# Swapping side chains on a minibinder for an AraC-type domain

The target is an AraC-type arabinose-binding/dimerisation domain-containing protein from Loigolactobacillus, possibly just one domain of it.

Target sequence: MKILLANDRLDTQAEPLLKEKKQVITHLHLAGQTVIPMQKSAMTVTVVPVHGRVVFATANDKTEIYPGKVVVMLPNEAHRLEALEDSDVIMIHYKLAE

Starting binder sequence: DEDVDIRDIYILLLEFALQVTRGISRRELRRMKRRFERAIREARENGDDDDDDREEIRNLEEFFENILRLYEEVRRQNQ

This is the structural model for those sequences.
């Protein structure tokens, strides 16, 4: 069992929590109005908001996410984030078995 | 001493995006660009001929281009 703790005292930062070949877990602390511009990954990406409210956008869809509302993106789905208020999200990049 | 890997570049780009949103100078942007170009070159030199690695490097290059566009957008809004 591995236990990973996100730092709750970060001022806007990307904090690596786990960095392995098949899985990367990153904590993003986003001040309100922060934009993470369009990006994509060859991995599957799960985004778990743990505090605040973030606009999550793909090429075709746009939604607000907040604690309890999780998004999953398939490989190479482009996505963008914009924090509506101070927010924290856990981003999990991982490879699924074929 | 350790080789730069693709995951380190991704985290670097996340930090760049956060800094650009808050406002940075043109000199800081040029430094970011040099750091990114060096990291990508090193990752290409040390990488295997793995298709996944080549695809991720391309994705990182596109992400950096979008960070540059964000910089121009933030600059324009502050004029």
């Amino acid at each position: 069992m591995k236990i990973l703790l996100a730092n709750d005292r970060l001022d806007t930062q990307a904090e690596p929590l786990l960095k392995e070949k098949k899985q990367v877990i990153t904590h993003l602390h986003l001040a309100g109005q922060t934009v993470i511009p369009m990006q994509k990954s060859a991995m599957t990406v799960t985004v778990v908001p743990v505090h605040g409210r973030v606009v999550f956008a793909t090429a075709n869809d746009k939604t607000e996410i907040y604690p309890g509302k999780v998004v999953v993106m398939l490989p190479n789905e482009a996505h963008r984030l914009e924090a509506l208020e101070d927010s924290d999200v856990i981003m999990i990049h991982y490879k699924l078995a074929e | 001493d350790e080789d730069v890997d693709i995951r380190d570049i991704y985290i670097l780009l996340l930090e760049f995006a956060l800094q650009v949103t808050r406002g940075i100078s043109r000199r800081e942007l040029r430094r970011m660009k040099r750091r990114f170009e060096r990291a990508i070159r090193e990752a290409r030199e040390n990488g295997d001929d793995d298709d996944d690695d080549r695809e991720e490097i391309r994705n990182l290059e596109e992400f950096f281009e979008n960070i540059l566009r964000l910089y121009e957008e933030v600059r324009r809004q502050n004029q």

Helices 1 and 3 of this 79-residue binder face the target. Helix 1 lies mainly against strand residues, including A14, P16, L28 and I36, while helix 3 follows the loop from P37 to A42. All structures and binding effects here are computed, and none has been measured.

Each variant makes one swap in the parent, meaning the best design so far. Swaps are always in the binder.

## F63Y

Problem: F63, on helix 3, rests against target I36, P37 and Q39. Is F63Y predicted to bind better than the parent, worse or the same?

Solution: Worse, by prediction. Tyrosine keeps P37 and Q39 but loses I36, and binder N66 slips off P37. The added hydroxyl probably disturbs the ring's fit. F63 stays.

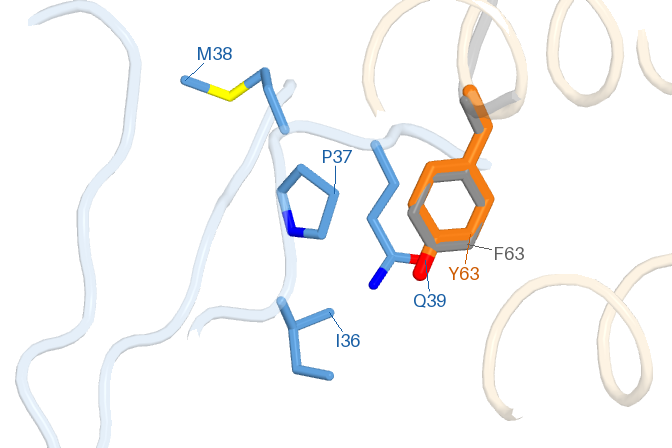
F63Y beside target I36, P37, M38 and Q39, with the old side chain gray, the new one orange and target residues blue. The close-ups each come from a single predicted structure, whose polar contacts are dashed; some don't hold up in repeat predictions, and the text doesn't count them.

## N66W

Problem: N66, on helix 3, touches target P37 and hydrogen-bonds to the M38 backbone. How would you characterise the predicted outcome of N66W?

Solution: Modelled binding is impaired. Tryptophan lies against both residues but forms no such bond, and the extra surface apparently cannot make up for it. N66 stays.

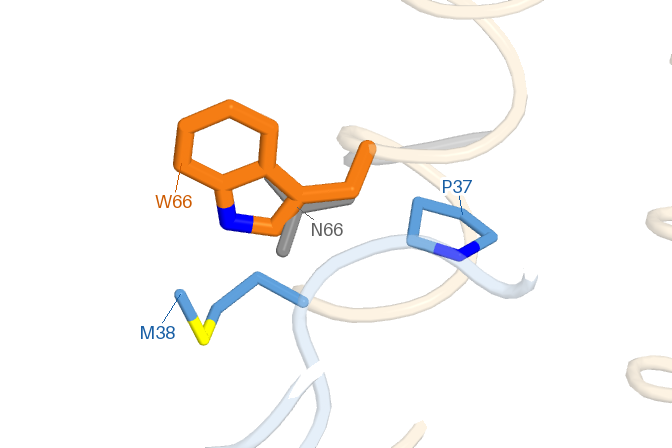
N66W beside target P37 and M38.

## E55Q

Problem: E55, on helix 3, touches target A42 and hydrogen-bonds to N76. You need a binder at least as good as the parent. Does E55Q clear that bar?

Solution: Yes, it is predicted to roughly match it. Glutamine makes no lasting target contact, so the glutamate's interactions seem to add little. With no gain, the parent stands.

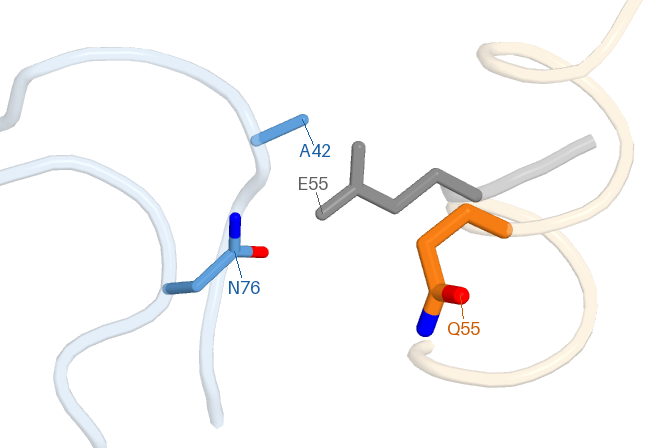
E55Q beside target A42 and N76.

## R22D

Problem: R22, on helix 1, only grazes target D11 and T12. Is R22D better, worse or the same?

Solution: Predicted binding is about the same. Aspartate has no persistent target contact, probably leaving it too peripheral for the charge reversal to matter. The parent is kept.

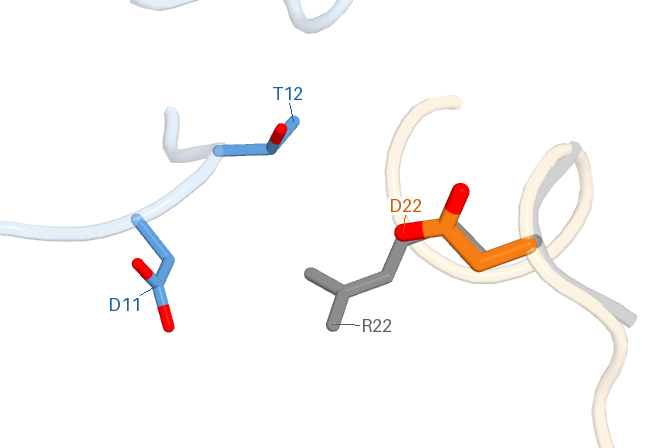
R22D beside target D11 and T12.

## F63N

Problem: F63N replaces the ring lying on target I36, P37 and Q39 with a small amide. What happens to predicted binding?

Solution: It is essentially unchanged. N63 gives up I36 and P37, but touches Q39 and makes backbone-mediated hydrogen bonds with Q39 and K40. These may offset the lost packing, though contacts also shift along helix 1. F63 stays.

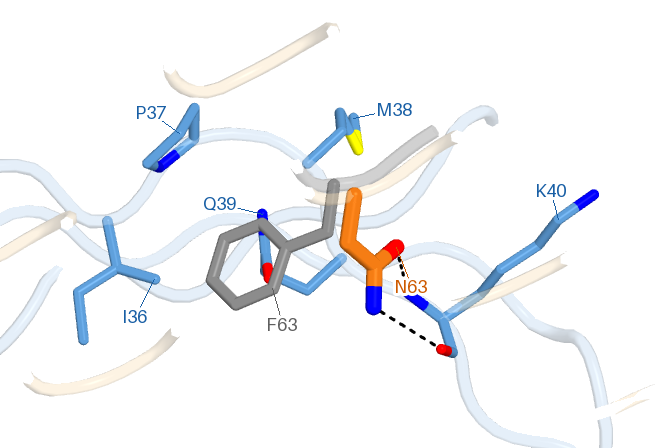
F63N beside target I36 through K40.

## N66V

Problem: N66V puts a branched hydrocarbon where asparagine meets target P37 and the M38 backbone. Does it at least equal the parent?

Solution: No, it is predicted to fall far short. Valine keeps P37 but, like tryptophan, loses the backbone bond, suggesting that this bond matters. Binder L14, F63 and L70 also lose contact with target L28, I36 and V35 respectively, which may explain the steeper drop. N66 stays.

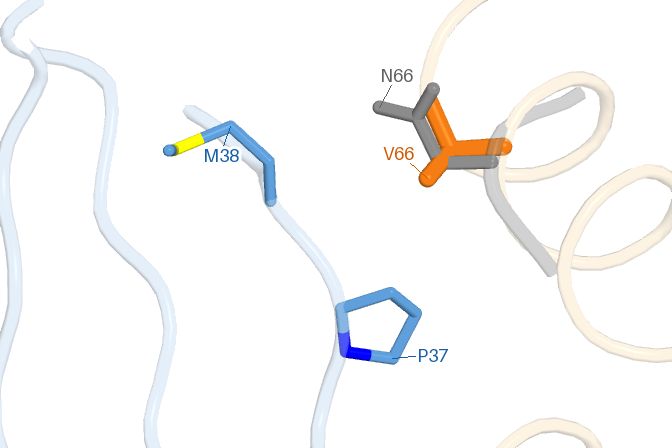
N66V beside target P37 and M38.

## T21S

Problem: T21, on helix 1, touches target T34 and hydrogen-bonds to the V35 backbone. Is T21S better, worse or the same?

Solution: Predicted binding is better. Serine keeps both interactions, while binder A17 gains contact with target I36 and binder E15 with target Q13. Removing the methyl group may let the helix settle more snugly. This variant becomes the parent.

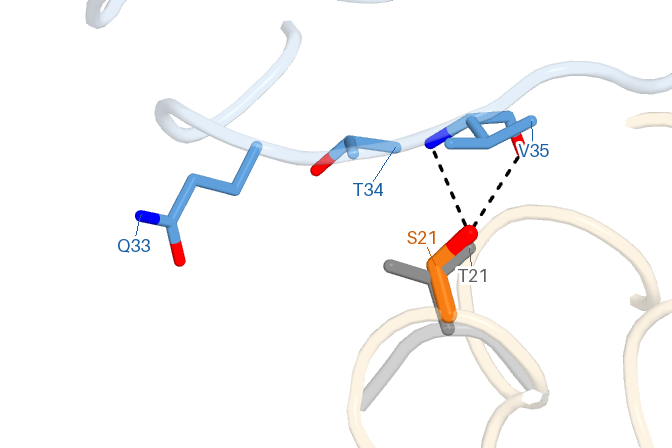
T21S beside target Q33, T34 and V35.

## F63N again

Problem: In the parent carrying S21, F63 still lies on target I36, P37 and Q39. How does F63N affect predicted binding now?

Solution: It impairs it. N63 makes the same contacts as before, and binder Y10 and L14 again lose their links to target Q39 and A14. This time binder E15 also loses its packing against A14. The contacts do not fully explain the difference, but a swap that is neutral in one parent can evidently be costly in another. F63 stays.

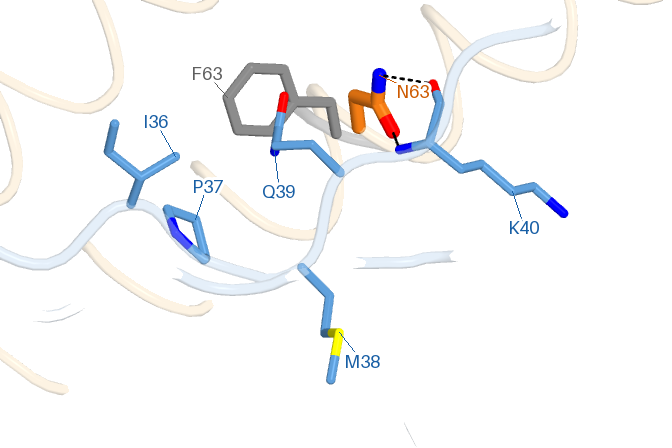
F63N beside target I36 through K40.

## E55A

Problem: E55A trims the glutamate touching target A42 and N76 to a methyl group. Does it meet the parent's standard?

Solution: Yes, the predictions put them about level. Alanine has no stable target contact, and binder E56 loses its hold on target S41. As with glutamine, position 55 appears to contribute little. The parent stands.

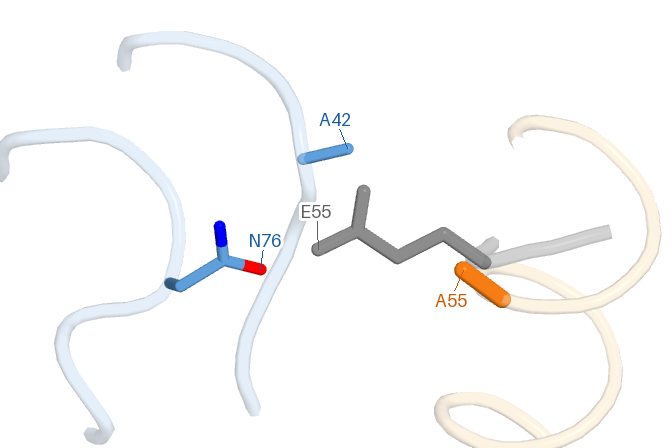
E55A beside target A42 and N76.

## L70I

Problem: L70, on helix 3, sits against target V35 and P37. Is its isomer, L70I, better, worse or the same?

Solution: Worse, in the model. Isoleucine touches the same pair, but binder L14 loses target A14 and binder A17 loses target I36. Branching nearer the backbone may alter how the helices sit. L70 stays.

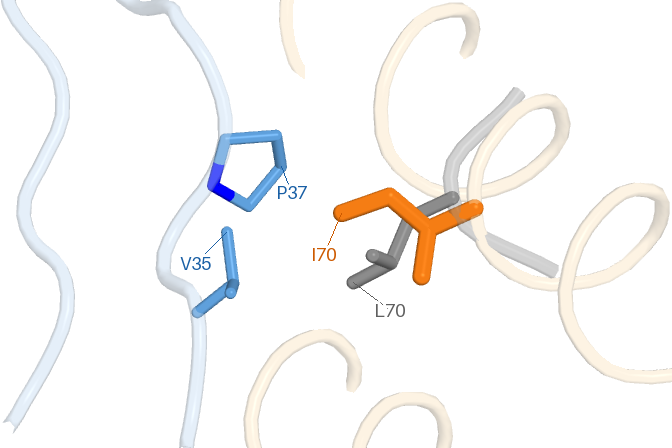
L70I beside target V35 and P37.

## D52W

Problem: D52, on helix 3, forms a salt bridge with target K95. How would you describe the predicted effect of D52W?

Solution: Computed binding is about unchanged. Tryptophan lies against K95 instead. Either this packing replaces the salt bridge or neither is worth much. The parent is kept.

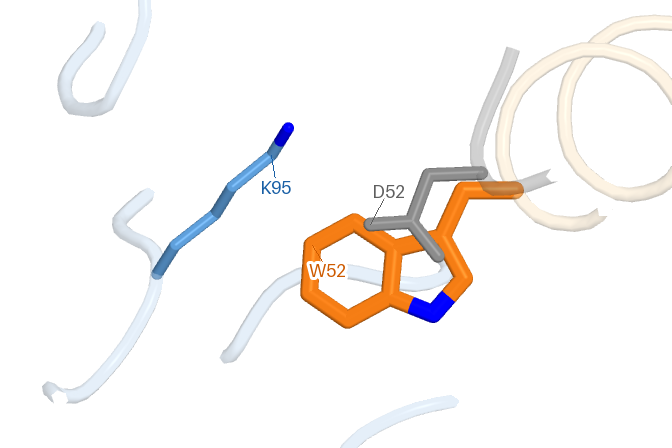
D52W beside target K95.

## A17V

Problem: A17, on helix 1, touches target I36. Is A17V at least as good as the parent?

Solution: No, it is predicted to fall short. Valine reaches both I36 and P37, but binder L18 loses I36, and binder Y10 and E15 also lose contacts. The larger side chain probably crowds a tight space. A17 stays.

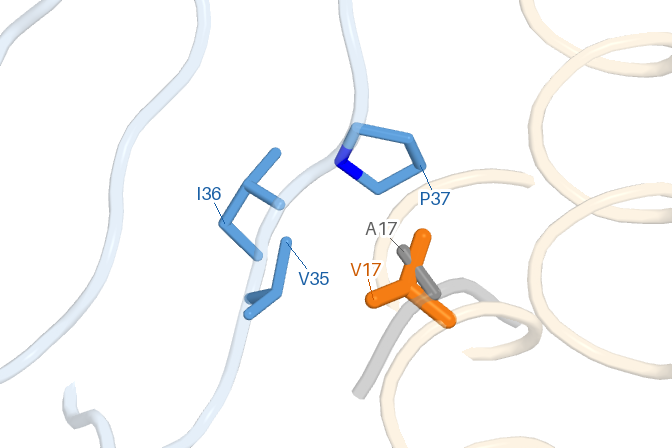
A17V beside target V35, I36 and P37.

## E56L

Problem: E56, on helix 3, lies against target S41 and A42, hydrogen-bonding to S41 and the A42 backbone. Is E56L better, worse or the same?

Solution: Predicted binding is worse. Leucine cannot form those bonds and finds no lasting target contact. Since E55A loses the S41 interactions without penalty, the A42 contacts may matter more. E56 stays.

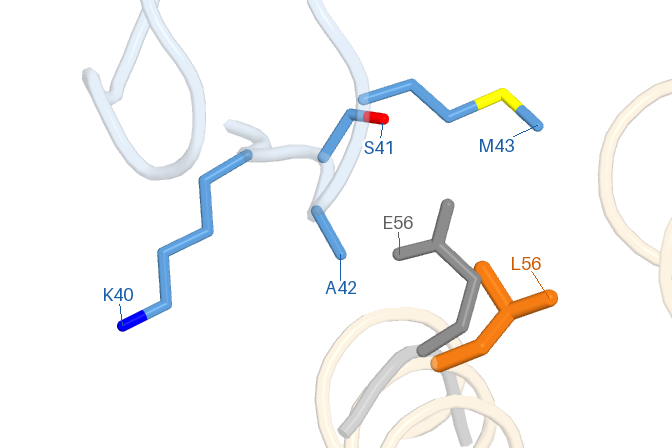
E56L beside target K40, S41, A42 and M43.

## I11F

Problem: I11, on helix 1, rests on target P16. What does I11F do to predicted binding?

Solution: It leaves it about unchanged. The ring spreads over target P16, K19, V24 and T26, but binder Y10 loses its hydrogen bond to target H93, and binder E15 its packing on Q13 and A14. Gains and losses may cancel. I11 stays.

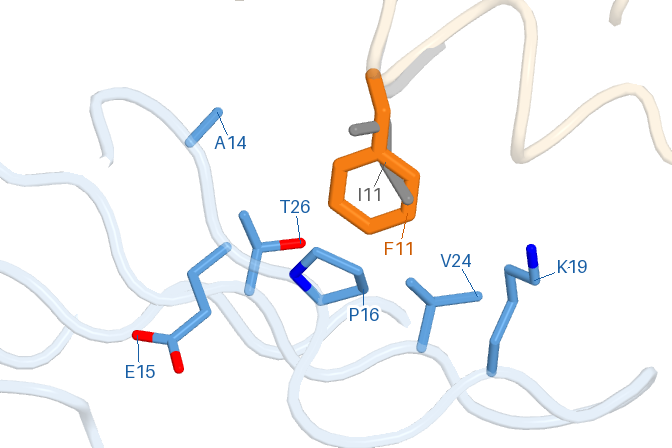
I11F beside target A14, E15, P16, K19, V24 and T26.

## A17Q

Problem: A17Q places a long, polar side chain where alanine meets target I36. Does it reach the parent's level?

Solution: No, it is predicted to fall far below. Like valine, glutamine touches I36 and P37 while binder L18 loses I36. Binder S21 and E15 also lose their packing on target T34 and A14. Crowding again seems likely, perhaps worsened by an amide among nonpolar groups. A17 stays.

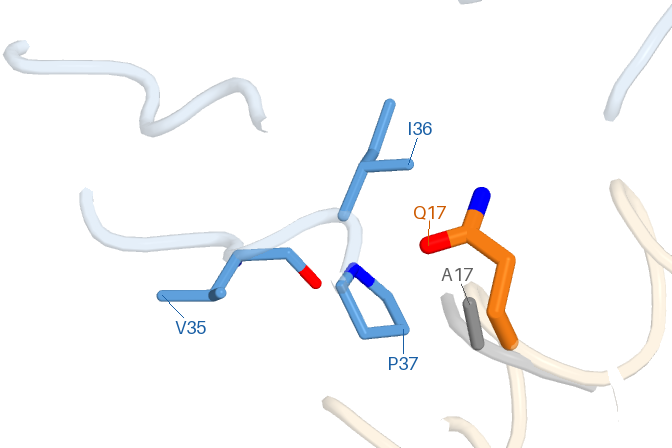
A17Q beside target V35, I36 and P37.

## F63W

Problem: F63W enlarges the ring lying on target I36, P37 and Q39. Is it better, worse or the same?

Solution: Worse, by prediction. Tryptophan keeps I36 and Q39 and hydrogen-bonds to the P37 backbone, but neither it nor binder N66 now packs against that proline. As with tyrosine, a bigger side chain seems to disturb its neighbour. F63 stays.

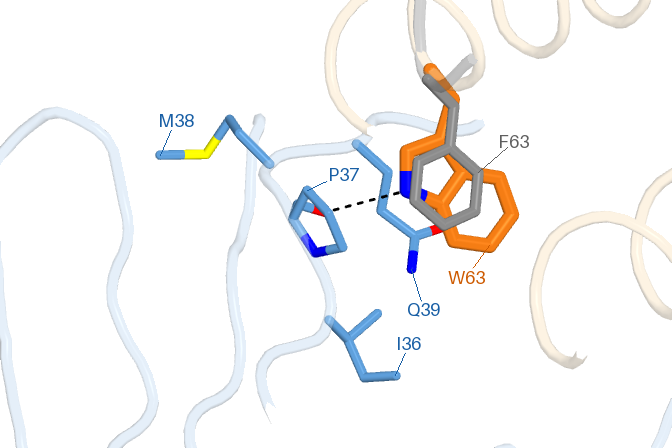
F63W beside target I36, P37, M38 and Q39.

## R7W

Problem: R7, on helix 1, touches target K19 and V24 and hydrogen-bonds to the E20 backbone. How would you characterise the predicted outcome of R7W?

Solution: Modelled binding improves. Tryptophan leaves K19 and E20 and lies against V24, M43 and H93. Covering this largely nonpolar patch probably outweighs the loss of both the E20 bond and binder Y10's hydrogen bond to H93. The swap is carried forward.

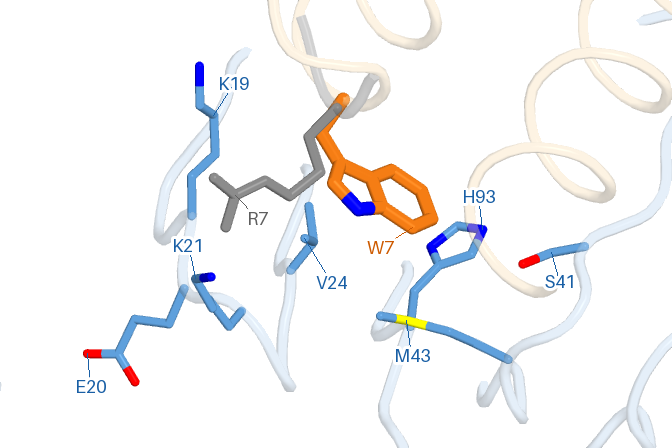
R7W beside target K19, E20, K21, V24, S41, M43 and H93.

## The resulting design

The best design combines T21S and R7W. It is predicted to bind far better than the starting design, with a confidently modelled interface.

Final binder sequence: DEDVDIWDIYILLLEFALQVSRGISRRELRRMKRRFERAIREARENGDDDDDDREEIRNLEEFFENILRLYEEVRRQNQ

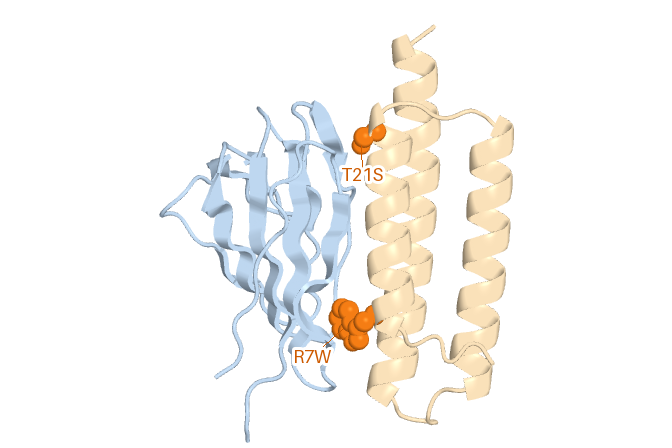
The whole final complex, with the target pale blue, the binder pale orange and the side chains changed by R7W and T21S as orange spheres.

## What this target wants from a binder

On helix 1, the predictions favor tryptophan at position 7, covering target V24, M43 and H93. They favor small residues near target T34 to I36: alanine at 17, and serine at 21 to bond with the V35 backbone. Binder Y10, L14, E15 and L18 also line the interface, and D8 pairs with target K19, but these positions are untested.

On helix 3, they favor phenylalanine at 63 and leucine at 70, packed around target P37. They also favor polar side chains that bond with the loop's backbone: asparagine at 66 for M38 and glutamate at 56 for A42.

Binder positions 11, 22, 52 and 55 tolerate the swaps tried, without predicted gain. The models argue against added bulk at 17, larger rings at 63, isoleucine at 70, and hydrophobic replacements at 56 or 66. Touching more target residues is not enough, so check what each swap does to its neighbours' contacts too.